# Nanobody mutations against a DinB-like domain-containing protein from Heimdallarchaeota archaeon

Target sequence: MTEEIKKNAGITQNLQFLFGQLEETRGRLLNLLSKIPEEIIDKTPDDKSIESIATLLDHIAAVEWSWIFEDIDGEKMGEEWKYAFALRSWSEVKQRTGKSLSFYLDQLNKVRKQIITRITKMNQDDRERIVGQEKQKYTIEWILYHLNHHEAQHHGQISILNRLFNENS

Starting nanobody, numbered sequentially along the chain: QVQLVESGGGLVQAGGSLRLSCAASGITFPRDIVGWYRQAPGKERELVAGIISGDYFTYYADSVKGRFTISRDNAKNTVYLQMNSLKPEDTAVYYCAARSVEDPDGEYWGQGTQVTVSS

The predicted pose of the binder on its target:
Amino acid sequence: MTEEIKKNAGITQNLQFLFGQLEETRGRLLNLLSKIPEEIIDKTPDDKSIESIATLLDHIAAVEWSWIFEDIDGEKMGEEWKYAFALRSWSEVKQRTGKSLSFYLDQLNKVRKQIITRITKMNQDDRERIVGQEKQKYTIEWILYHLNHHEAQHHGQISILNRLFNENS
Amino acid sequence: QVQLVESGGGLVQAGGSLRLSCAASGITFPRDIVGWYRQAPGKERELVAGIISGDYFTYYADSVKGRFTISRDNAKNTVYLQMNSLKPEDTAVYYCAARSVEDPDGEYWGQGTQVTVSS
Repeated sequence: MTEEIKKNAGITQNLQFLFGQLEETRGRLLNLLSKIPEEIIDKTPDDKSIESIATLLDHIAAVEWSWIFEDIDGEKMGEEWKYAFALRSWSEVKQRTGKSLSFYLDQLNKVRKQIITRITKMNQDDRERIVGQEKQKYTIEWILYHLNHHEAQHHGQISILNRLFNENS
Repeated sequence: QVQLVESGGGLVQAGGSLRLSCAASGITFPRDIVGWYRQAPGKERELVAGIISGDYFTYYADSVKGRFTISRDNAKNTVYLQMNSLKPEDTAVYYCAARSVEDPDGEYWGQGTQVTVSS
């Protein structure tokens, strides 16, 4: 199965638009995070239905890095990302705890700078290439669209966790 | 329809080996966490081994490190658990589970396969 977007001048304008969407979505996430007390970012619901805010922030950065550097460039994620996979199905993998909110914000910013730098250095052929495995292929434009969708989904989860644990909700 | 089907379980003597397979249908194993869990009678289900295809990061419970190996064959859309040096304590129902790294609601479980290790 191959997903493909038309290759023309509109593709370049779409990339600029998708970058704008990514920045707007990040701005909304950062605004939410500015209202979240430090003491709740490691908390999880008793039923473990959602990961902690901290784990979700690790996860957002890891997925963003992975799509650009693993799927496009074939690089392997390092061990520093192991905490991004402390999802419900891997409950025995310990979550990262005891880090400040600023640690996660710095990680998000560092990854975002890396992917923007990587994408803006792509030539036209790179920007139009299809990446992925034989049965699942994706364009660069689709990947950026997906990263925007993915972050917005986790913003919603973080908002719910804030409502559950913030004493002034 | 998404289905995960485990196979390869059975009865084996202590010290023996088994290879479990988890074949997916209805999806291609994407950028997701795939794990093998086990549940012994009267015990809680525990994660035994896991693999993430996009990162090639693996996890093993301390009780199985060095004896079990998880691997993936993307062409066959299948994840394997090679279990060597089996002990009676490994007796359990083994479940395959896939969970989306990107979609927390994307979780799928197999029906389980019995592994019994006789002393």

All structures and outcomes here came from computational prediction and assessment of the interface, not from measurement.

## CDR2 and CDR3 near the target's F85–W90 stretch and Q153

The first variant carried I52→P in the binder's CDR2. The starting design had no reliable placement on the target, so the isoleucine's contacts were unknown. The calculation had no real preference, and the start remained the incumbent. Proline lay against target F85 and W90, a plausible home for a nonpolar ring, but this brought no advantage.

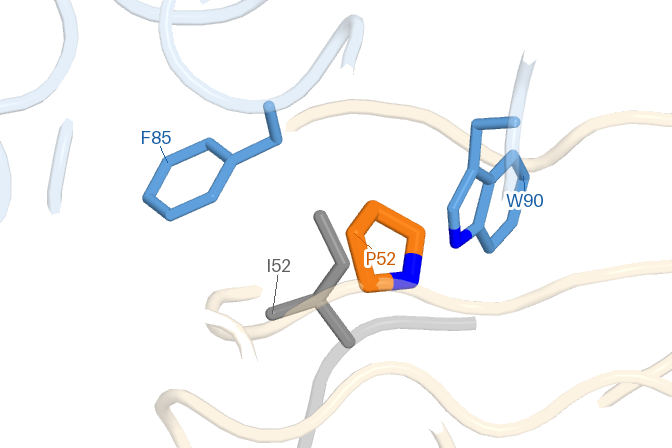
Binder I52→P with target F85 and W90; in close-ups the old side chain is gray, the new one orange and the target's residues blue. Throughout, dashed lines are the polar contacts of just the one model drawn; the text goes by what most predictions agree on, which may be fewer bonds.

P104→T replaced a CDR3 proline whose contacts were likewise unknown. This variant was favored by the calculation and became the incumbent. Threonine only grazed target Q153, too little to explain the result. Removing proline's backbone constraint may have let the loop settle differently.

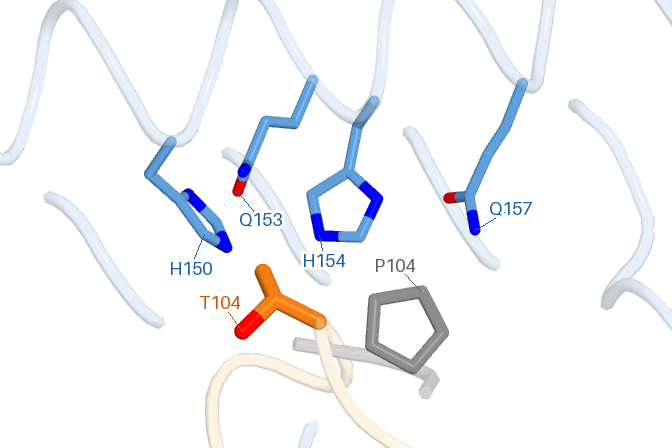
Binder P104→T with target H150, Q153, H154 and Q157.

R99→L removed a CDR3 arginine that hydrogen-bonded to the backbone of target F85 and A86, and both bonded to and rested against target S89. The calculation disfavored it. Leucine packed against target L87, and new contacts elsewhere included a hydrogen bond from binder S53 to target E70. These apparently could not replace arginine's bonds, which a hydrocarbon side chain cannot form.

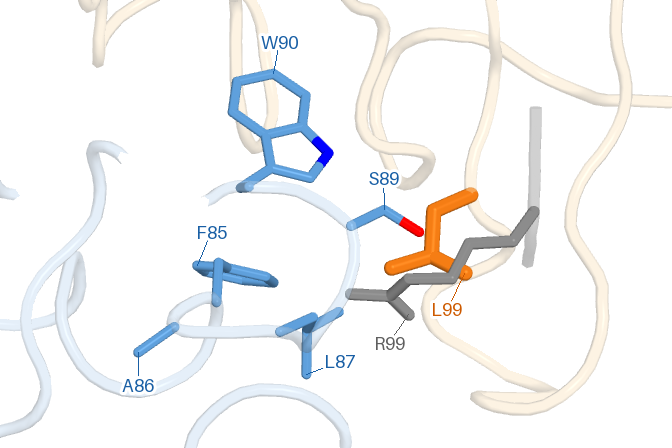
Binder R99→L with target F85, A86, L87, S89 and W90.

Further along CDR3, E107→Y replaced a glutamate that hydrogen-bonded to target S89. The variant was disfavored. Tyrosine leaned on that serine without bonding to it, while binder L47 lost touch with target E92 and the backbone of binder T58 lost its bond to target K82. The bulky ring may have shifted the wider fit.

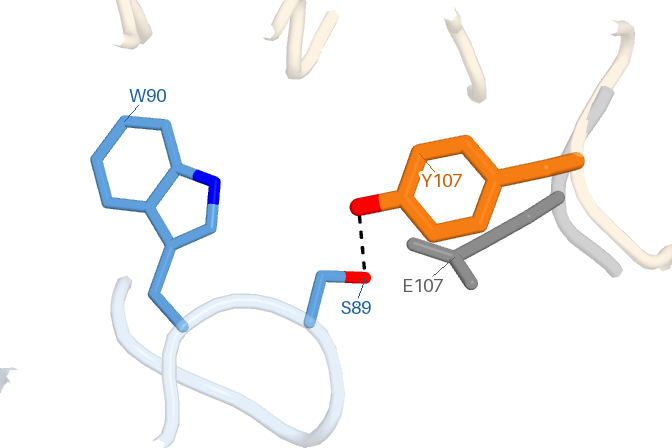
Binder E107→Y with target S89 and W90.

D103→E lengthened a CDR3 aspartate that formed a salt bridge with target R88. It was neither favored nor disfavored, and the incumbent stayed. Glutamate hydrogen-bonded to target Q153 instead, and binder T104 gained bonds to target R88 and Q157, while binder T28 lost one to target Q136. The gains and losses seemed to cancel.

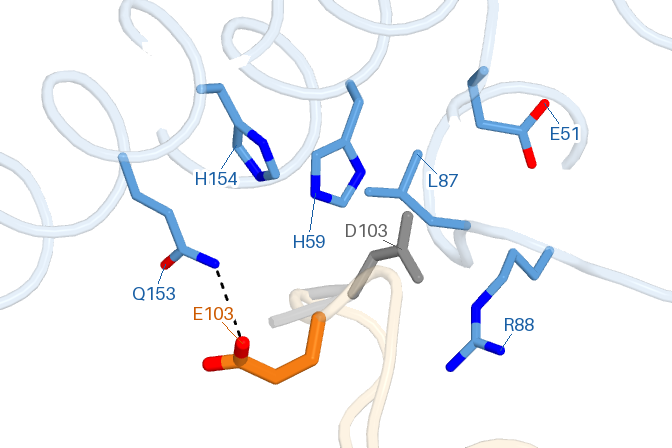
Binder D103→E with target E51, H59, L87, R88, Q153 and H154.

## CDR2 between the target's E70 helix and W90

S53→Y enlarged a CDR2 serine that had no consistent contact with the target. The calculation disfavored the mutation. Tyrosine hydrogen-bonded to target S66 and E70 and packed against S66 and F85. However, binder T28, L47 and F57 lost their respective contacts with target Q136, E92 and M77, suggesting that accommodating the ring cost more than its own contacts returned.

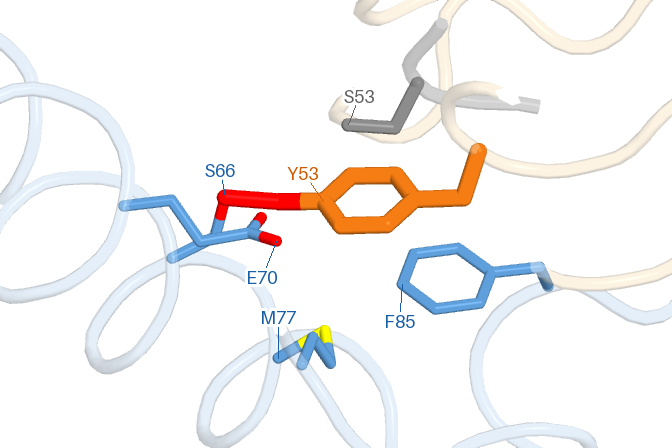
Binder S53→Y with target S66, E70, M77 and F85.

Next door, G54→R replaced a glycine that also lacked a lasting target contact. The calculation favored this variant, making it the incumbent. Arginine lay along target E70 and formed a salt bridge with D71. A long, positive side chain probably suited this acidic patch, enough to outweigh binder D55 now sitting near the like-charged E70 and binder L47 losing contact with target E92.

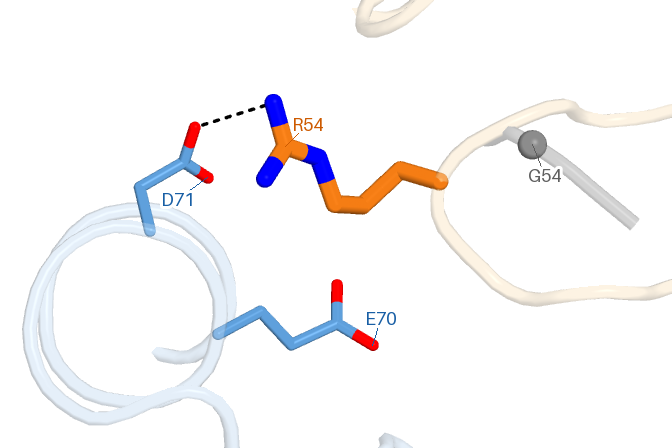
Binder G54→R with target E70 and D71.

I52→N put a polar amide in place of the isoleucine, which in the incumbent rested on target W90. This was disfavored. Asparagine scarcely reached the tryptophan, and binder T58 and R99 lost hydrogen bonds to target K82 and F85, respectively. Together with the neutral proline result on the starting design, this suggested that the site preferred a nonpolar side chain.

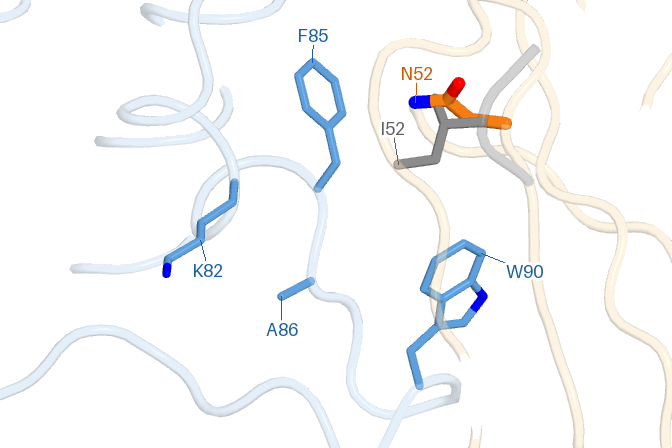
Binder I52→N with target K82, F85, A86 and W90.

## CDR1 against the target's A86 and W90

I33→V trimmed a CDR1 isoleucine that packed against target A86 and W90. The calculation was indifferent, so isoleucine stayed. Valine kept the W90 contact but no longer reached A86, implying that the alanine contact contributed little.

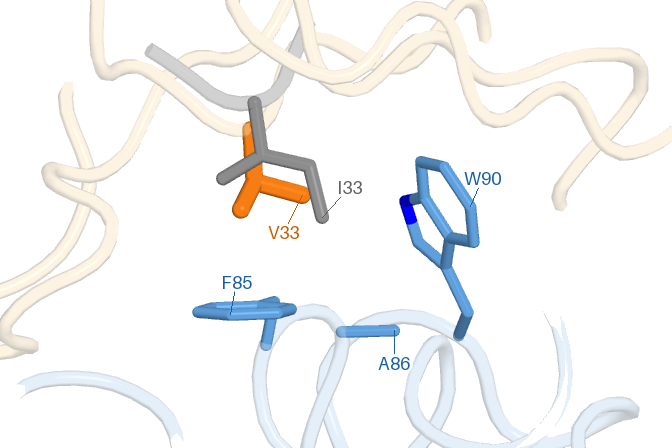
Binder I33→V with target F85, A86 and W90.

I33→Y gave the same position, between target A86 and W90, an aromatic ring. The result was disfavored by the calculation. Tyrosine packed against target S89 and W90, but binder R99 lost both its bonds to the backbone of target F85 and A86 and came close to the positive target R88. The ring probably crowded the arginine out of place.

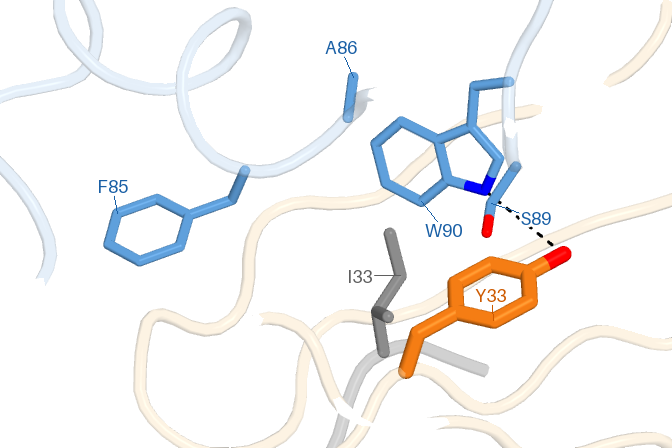
Binder I33→Y with target F85, A86, S89 and W90.

## CDR3 at the target's histidine cluster

E102→D shortened a CDR3 glutamate that hydrogen-bonded to target W67, packed against W67, H146 and H150, and bonded through its backbone to H154. Favored by the calculation, this variant took over as the incumbent.

Aspartate's side chain hydrogen-bonded to target W67 and H146 and still lay against H146, while its backbone bonded to H59, H150 and H154. The backbone of binder D103 also gained a bond to target Q153, although binder Y37 and R99 lost contacts with target S89 and L87, respectively. The shorter side chain likely drew the loop's backbone within reach of more histidines while keeping its carboxylate engaged.

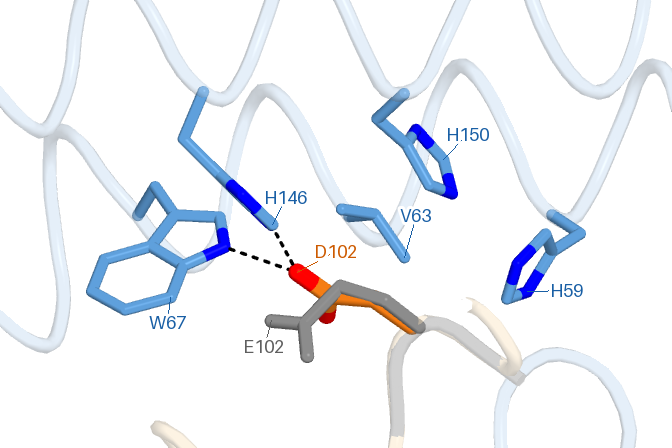
Binder E102→D with target H59, V63, W67, H146 and H150.

## The target's acidic patch and F85–W90 stretch

R54→G restored the original glycine, removing the arginine that lay on target E70 and paired with D71. The calculation disfavored the reversal. Glycine made no persistent target contact and nothing changed elsewhere, supporting the inference that arginine's own contacts mattered, even with D102 in place.

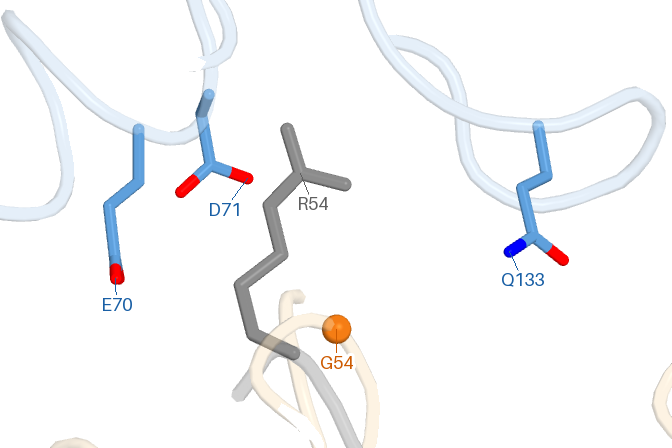
Binder R54→G with target E70, D71 and Q133.

R99→M put a long, uncharged side chain where arginine bonded to target S89 and the backbone of F85 and A86. This variant was strongly disfavored. Methionine only brushed S89, and new bonds to that serine from binder Y37 and E107 did not rescue the result. As with leucine, the likely problem was the loss of arginine's hydrogen-bond donors, for which length alone was no substitute.

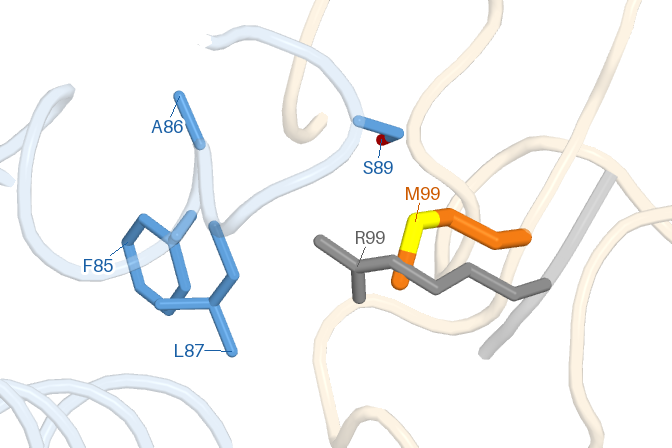
Binder R99→M with target F85, A86, L87 and S89.

D55→G removed the CDR2 aspartate that sat near the like-charged target E70. The calculation rated it about level with the incumbent, which was retained. Glycine's backbone hydrogen-bonded to E70, and binder Y56, F57 and R99 gained packing against target K76, W81 and L87, respectively. These apparent gains did not explain the flat result; the charge repulsion may have been mild.

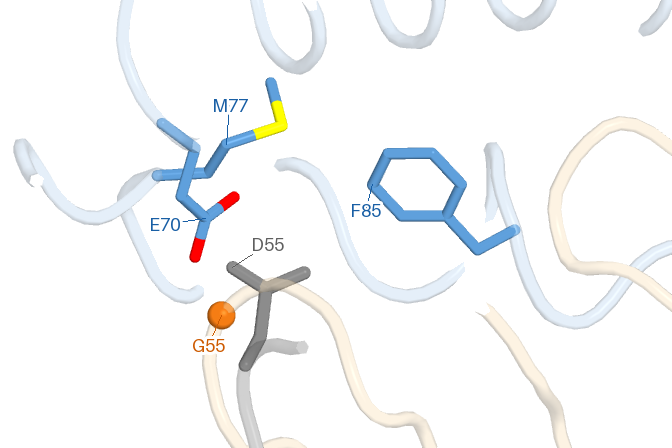
Binder D55→G with target E70, M77 and F85.

I33→L moved the branch point of the side chain touching target A86 and W90. The calculation leaned neither way, and isoleucine was kept. Leucine preserved both contacts, while binder Y37 and E107 gained bonds to target S89. As with valine, a modest aliphatic group seemed sufficient.

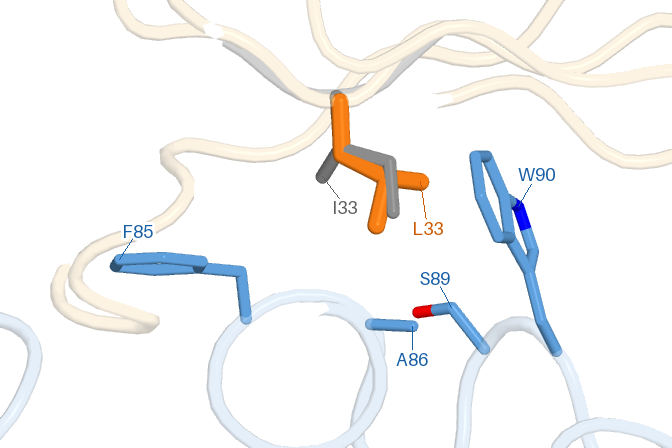
Binder I33→L with target F85, A86, S89 and W90.

## The assembled interface

The best design combined P104→T, G54→R and E102→D. The calculation strongly favored it over the start, although its predicted interface was only moderately confident.

Final sequence: QVQLVESGGGLVQAGGSLRLSCAASGITFPRDIVGWYRQAPGKERELVAGIISRDYFTYYADSVKGRFTISRDNAKNTVYLQMNSLKPEDTAVYYCAARSVDDTDGEYWGQGTQVTVSS

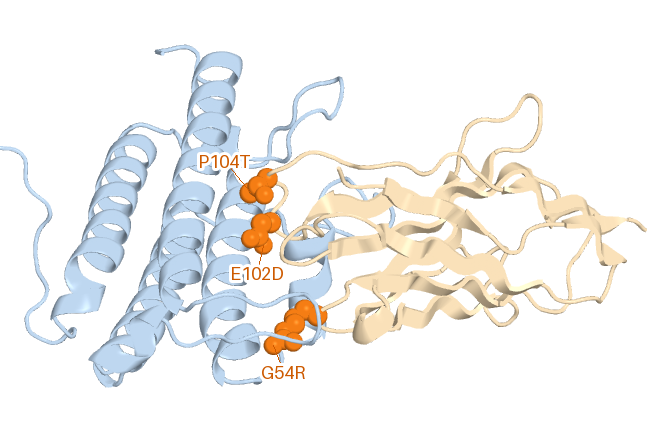
The whole final complex, with the target pale blue, the binder pale orange and side chains that differ from the start shown as orange spheres.

## What the target wants from a binder

The predictions favored three polar anchors on the binder: arginine at 99 to bond to the target's F85–A86 backbone and S89, arginine at 54 for the acidic E70–D71 patch, and a short carboxylate at 102 among W67 and the histidines. Threonine was preferred to proline at 104, for uncertain reasons. Binder R31 also paired with target D71, and F57 and Y59 supplied aromatic packing, but these were never varied.

Around target W90, the predictions favored modest nonpolar side chains at binder 33 and 52, with isoleucine, valine and leucine about equal at 33. Binder 55 tolerated glycine, and 103 accepted either acid. They argued against tyrosine at 33, 53 or 107, asparagine at 52, glycine at 54 and, above all, a hydrophobic replacement for R99.